The target is a KTSC domain-containing protein from Paenibacillus.

Target sequence: MKPNMLFIGSKQIDYVQYDEASGQLYIHYATGRTDAYCSVSPHWYERLLHSENRYDDVVQLTVRSRSESSDQRAVSVDRGSRSN

Starting antibody Fv, numbered sequentially along each chain: VH: QVQLTESGPGLVAPSQSLSITCTVSGFSLTNAIVHWVRQPPGKGLEWLVVILPPDFTAYNSALKSRLSISKDNSKSQVFLKMNSLQTDDTAMYYCARRGLFEYWGQGTTLTVSS VL: DIELTQSPATLSVTPGDSVSLSCRASQSVGRLLHWYQQKSHESPRLLIKYADHRISGIPSRFSGSGSGTDFTLSINSVETEDFGMYFCQQIYSTPFTFGGGTKLEIK

Co-folded model of the target and the binder:
């Protein structure tokens, strides 16, 4: 059974959440900001699960999304304060 | 000040269900990550489940068939339910806040005994 | 599930000694490992997050190191208040498993 969240633990990115049904990946930053990336394949997320450097893989996704398609473009989601 | 407080039935007969509540204060539950962890007497810690915004959950797969987690943001409460209790479910049950487990409640004891 | 093996199970020392506690993971968890102290009849207390980041309010005699599969908690000059149980936890993948613990006790 595939987990729906993965800790990244870098200074910039806390964790990510993946919704396989929608193909959306949510990136939760240490600042409390959340960005959403669409059209993230289950195979890409599976490789992230086993990655030795999750931070680099997530950053690479964000860079690739900017160069390839607006369908994968980041959407900032304001879900409230940084209380957690 | 951040606080988490567990409350539960204390003593439950085998085959019955557990329902325990984590009441939180000092932060908004809407944007919070809350975990449940248990510790049998004299033994180690076992992670059970997490609920995170907006309503995502992840369960310990060994217990998933018997566990459910939910919350009521307006009451600042997180609820843990466990069915089909057995004597080896006897433990201290803790709730803990955030993915870093920085804040823990004091725990509530569950004894499963006939 | 990722197993965490802590050693030794018990470590008997005199106040003033320096000690190292080991936590080994069955597969790489990167740096996604936490260390806890638990005194008798108390909730666990987070000491070190992400392998080596000491939590605010934790004495500087505590330090963490390691990555991948091998992790160490070090306590320089153990004080009487340090006796108790120490647990590691991986937060790399669910279930977020804990090690079996090391009991630090007075010799």
């Amino acid at each position: 059974m595939k987990p729906n969240m993965l800790f990244i633990g870098s200074k910039q990115i806390d964790y990510v959440q993946y919704d396989e049904a929608s193909g959306q990946l949510y990136i939760h930053y240490a600042t409390g900001r959340t960005d959403a990336y669409c059209s993230v394949s289950p195979h890409w997320y599976e490789r992230l699960l086993h990655s030795e450097n999750r931070y680099d893989d997530v950053v690479q996704l964000t860079v690739r999304s900017r160069s390839e398609s607006s369908d994968q473009r980041a959407v900032s989601v304001d879900r409230g304060s940084r209380s957690n | 000040q951040v606080q988490l407080t567990e409350s539960g039935p204390g003593l439950v007969a085998p085959s019955q269900s557990l329902s325990i509540t984590c009441t939180v204060s000092g932060f908004s539950l809407t944007n919070a990550i809350v975990h449940w962890v248990r510790q049998p007497p004299g033994k180690g810690l076992e992670w059970l489940v997490v609920i995170l915004p907006p309503d995502f959950t992840a369960y310990n797969s060994a217990l998933k068939s018997r566990l459910s987690i939910s919350k009521d943001n307006s009451k600042s409460q997180v609820f843990l339910k466990m069915n089909s209790l057995q004597t080896d479910d006897t433990a201290m049950y803790y709730c803990a806040r955030r993915g870093l487990f920085e804040y823990w409640g004091q725990g509530t004891t569950l004894t499963v005994s006939s | 599930d990722i197993e965490l093996t802590q050693s030794p199970a018990t470590l008997s020392v005199t106040p003033g000694d320096s000690v190292s506690l080991s936590c080994r993971a069955s597969q790489s968890v990167g740096r996604l490992l936490h260390w806890y102290q638990q005194k008798s009849h108390e909730s666990p207390r987070l000491l070190i997050k992400y392998a080596d980041h000491r939590i605010s309010g934790i004495p500087s005699r505590f330090s963490g190191s390691g990555s991948g599969t091998d992790f160490t908690l070090s306590i320089n000059s153990v004080e009487t208040e340090d006796f108790g149980m120490y647990f590691c936890q991986q937060i790399y993948s669910t279930p977020f498993t804990f090690g079996g613990g090391t009991k630090l006790e007075i010799k």

All structures and binding effects here are model predictions, not experimental findings.

## Round 1: VL 92

What happens when Y92T replaces a large aromatic side chain in CDR-L3 with a small, polar one?

Result: The variant ranks lower than the starting design, which is kept. The model cannot place either version on the target with confidence, so there are no reliable contacts to explain the difference.

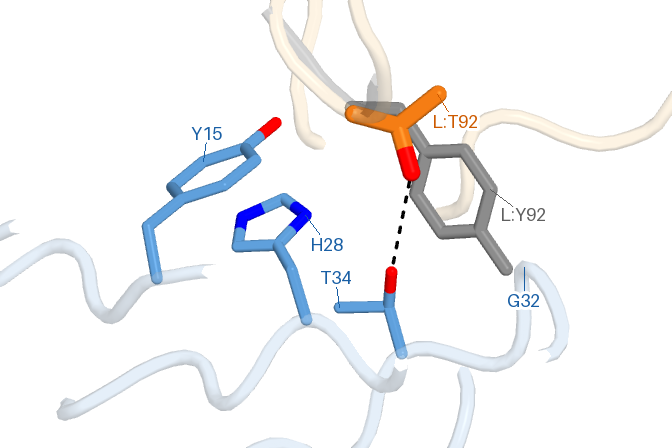
VL Y92T near target Y15, H28, G32 and T34, with the old binder laid onto the new pose, the old side chain gray, the new one orange and target residues blue. Throughout, dashed lines are the polar contacts of just the one model drawn; the description keeps to bonds found in a majority of the models.

## Round 2: VH 54

How does the starting design respond to P54F in CDR-H2?

Result: It is predicted to bind more tightly, and P54F is carried forward. The proline version has no dependable pose, whereas the phenylalanine packs against Y26 on a target strand. Pairing two aromatic rings plausibly gives the loop an anchor, though removing proline's backbone constraint may also contribute.

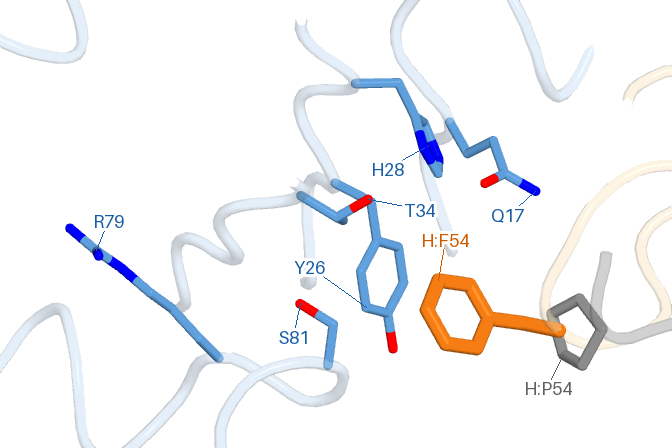
VH P54F with target Q17, Y26, H28, T34, R79 and S81.

## Round 3: VL 91

What is the effect of I91V, which trims one carbon from a CDR-L3 side chain?

Result: The ranking is essentially unchanged, and I91 stays. Both isoleucine and valine pack against target F7. The extra carbon seems dispensable as long as a branched hydrophobic group still meets the ring.

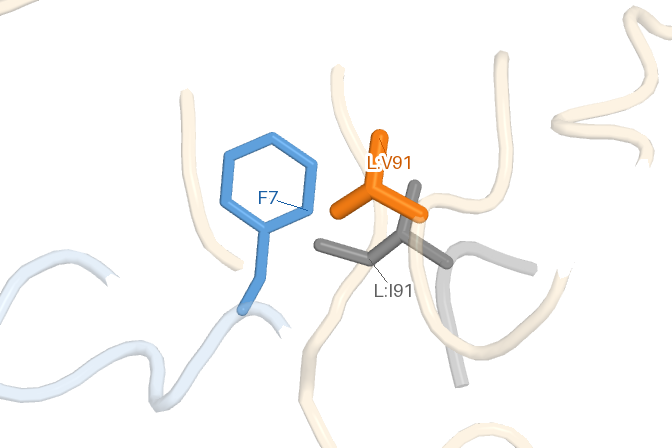
VL I91V with target F7.

## Round 4: VL 92

How does Y92R, which puts a positive charge in CDR-L3, compare with the best design so far?

Result: The two rank about level, and the tyrosine is retained. VL Y92 hydrogen-bonds to the backbone of target L49, packs against target R54, and bonds to R54 through its own backbone. Arginine keeps the L49 bond and adds one to the backbone of target S51, but gives up those R54 contacts and brings like charges together. The gain and the costs may roughly cancel.

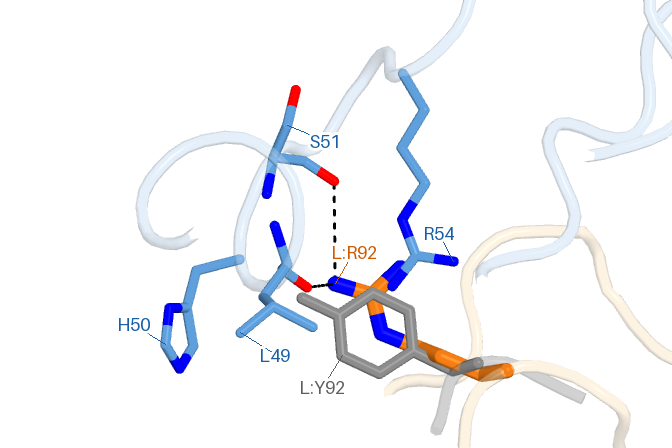
VL Y92R with target L49, H50, S51 and R54.

## Round 5: VL 50

What does Y50K, exchanging a ring for a flexible, charged chain in CDR-L2, do to the design?

Result: Predicted binding is far weaker, and the substitution is dropped. VL Y50 rests against G9 in a target loop, while with lysine the model no longer finds a convincing pose. Glycine leaves its backbone exposed, and a flat ring probably covers that surface much better than lysine can.

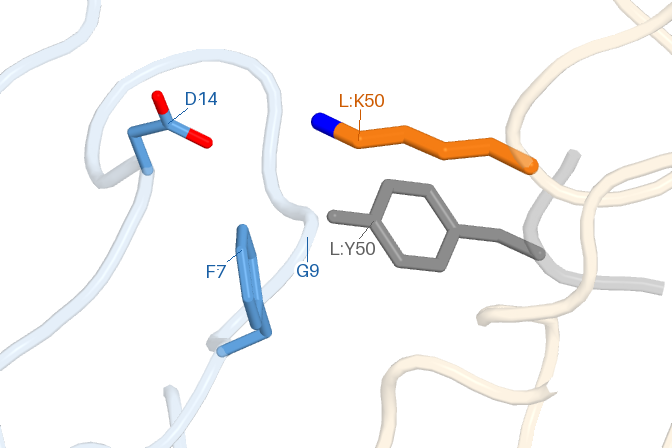
VL Y50K with target F7, G9 and D14.

## Round 6: VL 32

How does the design fare with L32I, a swap between isomers in CDR-L1?

Result: By the model it is much less likely to bind, so L32 remains. The leucine only grazes target F7, I8, G9 and R54, yet isoleucine leaves the complex without a reliable pose. Such light contacts do not explain so large a drop. Branching next to the backbone might disturb the loop or its neighbors.

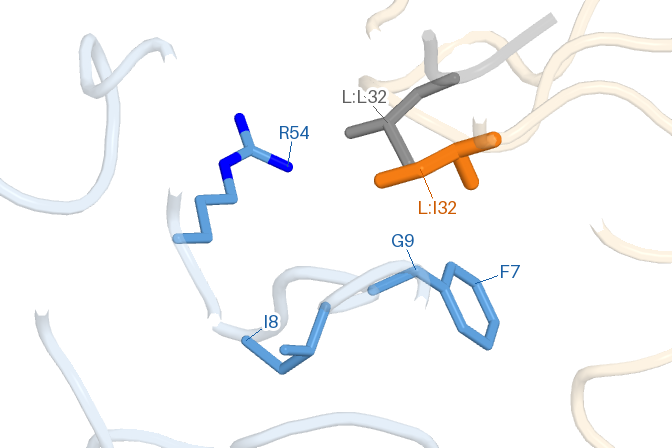
VL L32I with target F7, I8, G9 and R54.

## Round 7: VH 98

What follows from R98M, which replaces a charged CDR-H3 residue with a neutral one?

Result: The design ranks far higher, and R98M joins P54F in the best design so far. Both side chains pack against target F7, but methionine does so without bringing a charge that needs water or a partner. Nearby, VH L100 gains packing and a backbone hydrogen bond with target D14. A likely reading is that the nonpolar side chain lets CDR-H3 settle more closely onto the target.

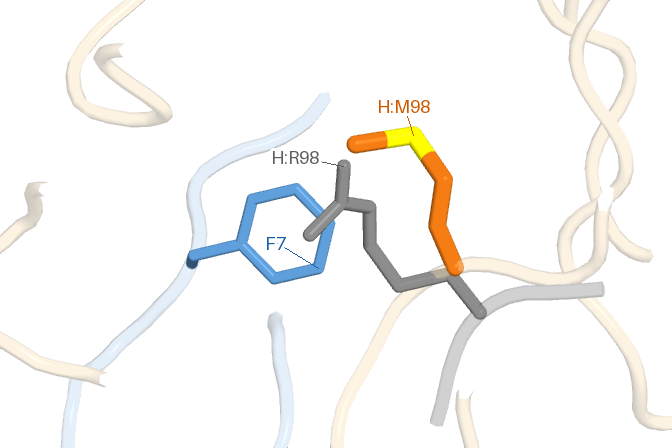
VH R98M with target F7.

## Round 8: VH 54

Does adding a hydroxyl to the CDR-H2 ring with F54Y make a difference?

Result: Predicted binding hardly moves, and F54 is kept. Tyrosine packs against target Y26 just as phenylalanine does, and its hydroxyl finds no steady partner. The shared aromatic ring appears to be what counts.

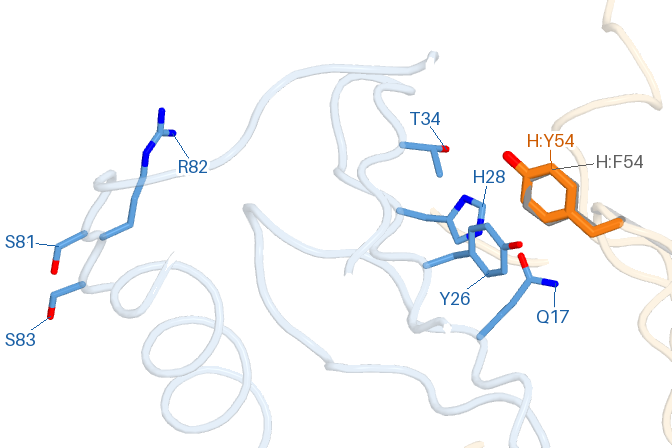
VH F54Y with target Q17, Y26, H28, T34, S81, R82 and S83.

## Round 9: VL 92

How does Y92Q, which offers a neutral amide in CDR-L3, perform?

Result: The model predicts weaker binding, and Y92 stays. Glutamine preserves the hydrogen bonds to target L49 and R54 and adds another to R54, while VH N31 picks up contact with target R79. However, the tyrosine's packing against L49 and R54 disappears. Extra hydrogen bonding apparently does not repay that loss.

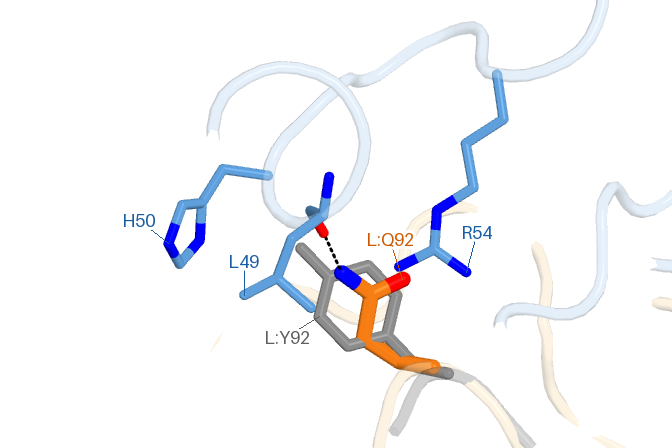
VL Y92Q with target L49, H50 and R54.

## Round 10: VH 56

What happens when F56L puts a smaller hydrophobic side chain in CDR-H2?

Result: The variant ranks far lower and is discarded. VH F56 spreads across target N4, Q17, Y18 and D19, whereas leucine reaches only Q17. VH L52 also loses its packing against target Y15. This largely polar patch seems to need the breadth of a ring, which hydrophobicity alone cannot replace.

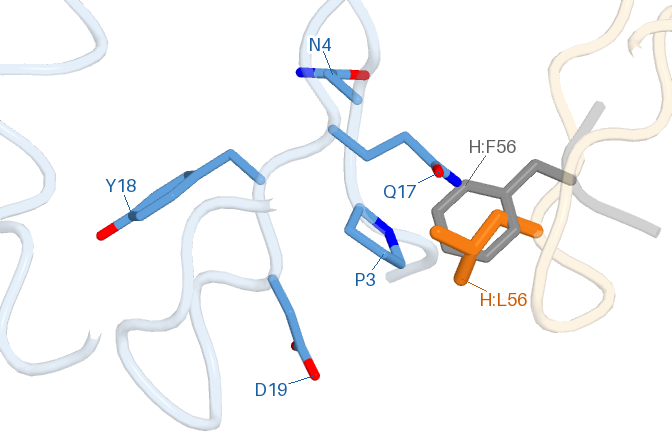
VH F56L with target P3, N4, Q17, Y18 and D19.

## Round 11: VL 92

How does a negative charge in CDR-L3, introduced by Y92D, affect the prediction?

Result: Binding becomes less likely by the model, so the tyrosine is retained. Aspartate forms a salt bridge with target R54 but gives up the tyrosine's hydrogen bonds and packing with L49 and R54. Length may matter here: only the long arginine matches tyrosine, while threonine, glutamine and aspartate all rank lower, although the comparisons use different parent designs.

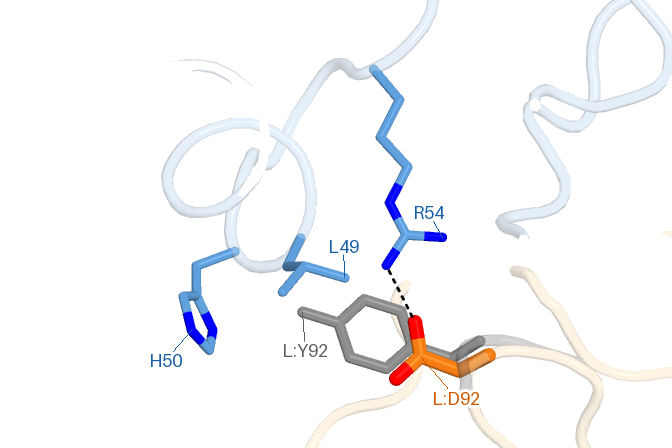
VL Y92D with target L49, H50 and R54.

## Round 12: VH 100

What is the effect of removing a CDR-H3 side chain with L100G?

Result: The design is predicted to bind more weakly, and L100 is kept. The leucine packs against target D14 and A30, and its backbone hydrogen-bonds to D14. Glycine merely brushes D14. Since even the backbone bond goes, the side chain probably helps hold the loop in position as well as filling space.

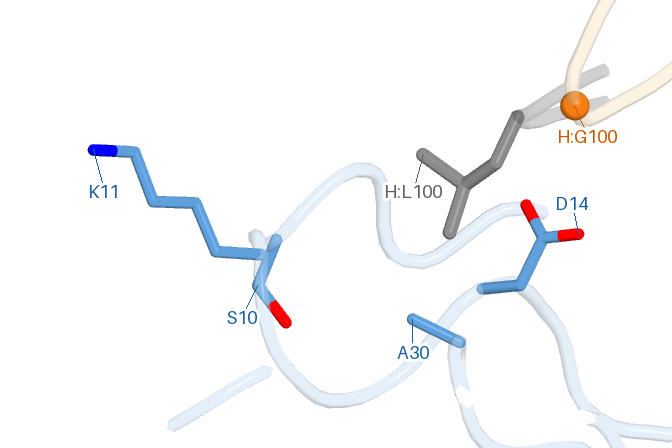
VH L100G with target S10, K11, D14 and A30.

## Round 13: VL 31

How does R31S, shortening and neutralizing a CDR-L1 residue, change the ranking?

Result: There is no appreciable change, and R31 stays. The arginine makes only glancing contact with target G9, and serine makes no lasting contact at all. This position seems to lie at the rim of the interface, where it contributes little.

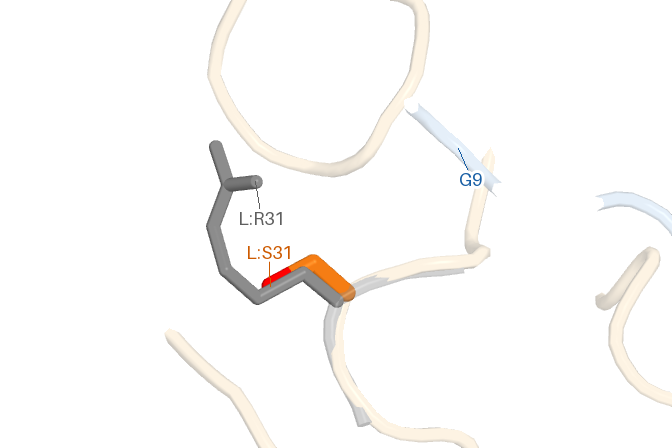
VL R31S with target G9.

## Round 14: VH 33

What does moving a side-chain branch with I33L do in CDR-H1?

Result: Predicted binding is much tighter, and I33L is carried forward with P54F and R98M. Both isomers pack against target F7 and Y15, so the visible changes lie elsewhere. VH N31 gains a backbone hydrogen bond to target Y15, plus bonds to the backbone of target G32 and to T34. Meanwhile, VH L52 loses contact with target Y15, and VH F56 with N4 and Q17. Leucine's shape may reseat the loops in a way that lets the new bonds outweigh the lost packing.

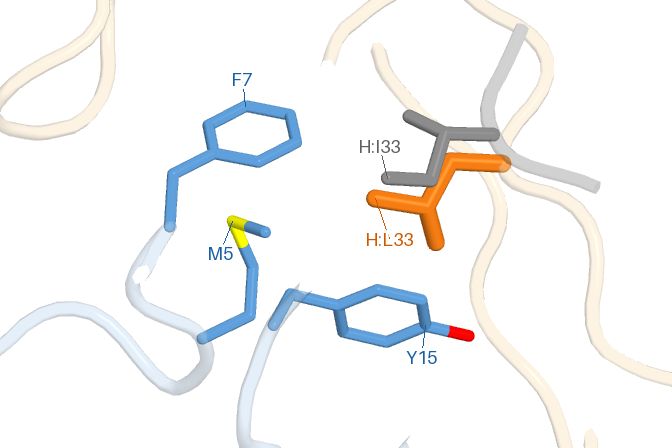
VH I33L with target M5, F7 and Y15.

## Round 15: VH 53

How does the best design so far respond to P53L in CDR-H2?

Result: It ranks about the same, and P53 remains. Both residues hydrogen-bond through their backbone to target Q17. Proline packs against target Y15 and H28, while leucine shifts to Q17 and Y26, and VH L33 loses its contact with target F7. The exchange of contacts appears to be roughly even.

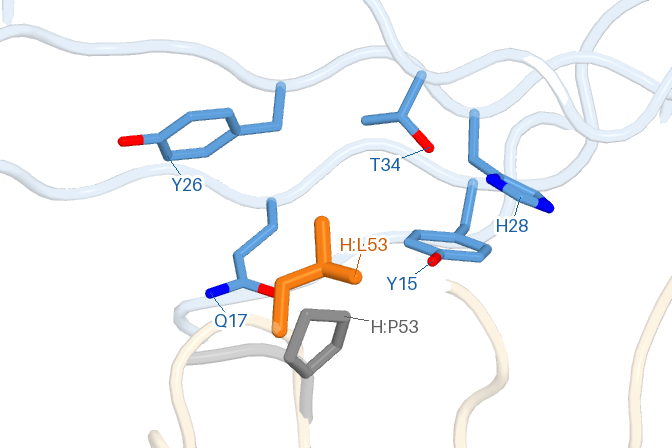
VH P53L with target Y15, Q17, Y26, H28 and T34.

## Round 16: VH 26

What comes of adding a hydrophobic side chain to CDR-H1 with G26L?

Result: The model finds binding about equally likely, so G26 is kept. Neither residue touches the target consistently, which suggests that the added bulk has nothing there to pack against.

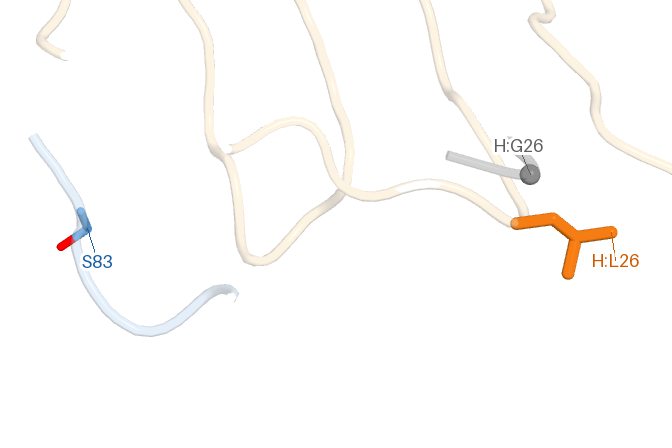
VH G26L with target S83.

## Round 17: VH 57

Does T57Q, a longer polar side chain in CDR-H2, alter predicted binding?

Result: It makes no real difference, and T57 stays. Both residues hydrogen-bond to target N4 through their own backbone. That bond needs no particular side chain, which probably explains the tolerance.

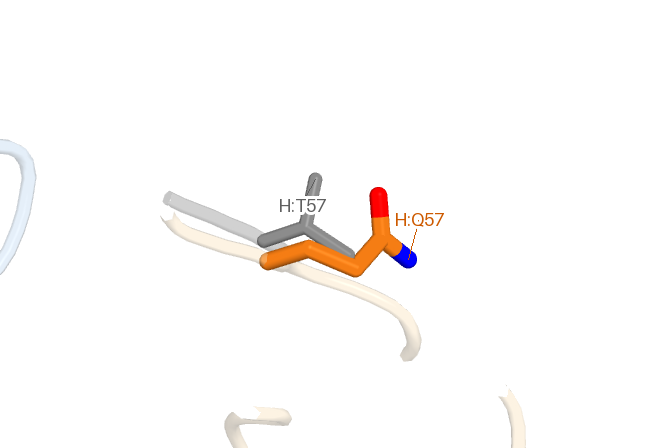
VH T57Q, with no target residue close enough to be drawn.

## Round 18: VH 26

What happens when G26P restricts the backbone of CDR-H1?

Result: The ranking holds steady, and the glycine is retained. Proline, like glycine and leucine, has no persistent contact with the target. Neither bulk nor stiffness seems to matter much at this position.

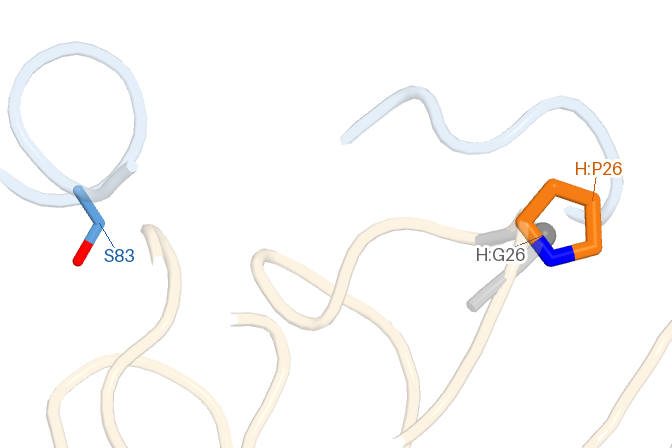
VH G26P with target S83.

## What the predictions favor

The best design overall carries VH I33L, P54F and R98M, with VL unchanged. It ranks far above the starting design and has a confidently modelled interface.

Final sequence: VH: QVQLTESGPGLVAPSQSLSITCTVSGFSLTNALVHWVRQPPGKGLEWLVVILPFDFTAYNSALKSRLSISKDNSKSQVFLKMNSLQTDDTAMYYCARMGLFEYWGQGTTLTVSS VL: DIELTQSPATLSVTPGDSVSLSCRASQSVGRLLHWYQQKSHESPRLLIKYADHRISGIPSRFSGSGSGTDFTLSINSVETEDFGMYFCQQIYSTPFTFGGGTKLEIK

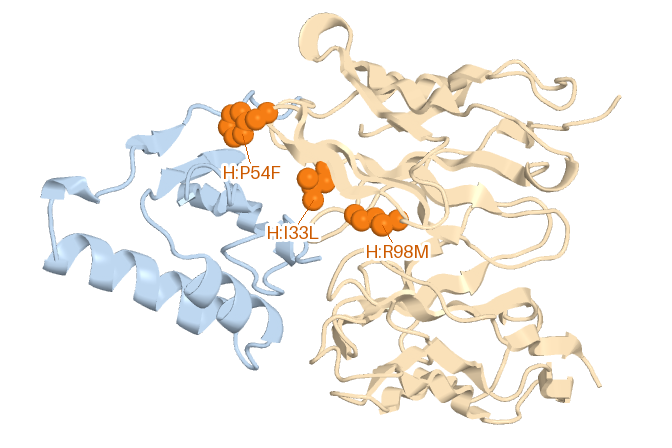
The whole final complex, with the target pale blue, the binder pale orange and the side chains that differ from the start shown as orange spheres.

The predictions favor nonpolar side chains around the target's strand residues M5, F7 and Y15. VH L33 covers F7 and Y15, VL I91 and F96 meet F7, and VL F96 and VH L52 reach M5. Methionine is strongly preferred to arginine at VH 98. Shape matters too, since leucine ranks far above isoleucine at both VH 33 and VL 32, whereas VL 91 accepts valine.

Around this center, the model favors aromatic rings: phenylalanine or tyrosine at VH 54 against target Y26, phenylalanine at VH 56 by D19, and tyrosine at VL 50 over G9. VL 92 suits a long side chain that reaches the backbone of target L49, with tyrosine also packing against R54. VH L100 supplies bulk against target K11, D14 and A30. Hydrogen bonds from VH N31 and from the backbones of VH 53, 57 and 100 complete the modelled interface.

The predictions argue against lysine at VL 50, leucine at VH 56, a return to proline at VH 54, glycine at VH 100, and trading the ring at VL 92 for a shorter polar group, even one that forms a salt bridge. VH 26, 53 and 57 and VL 31 tolerate the substitutions tried but gain nothing from them.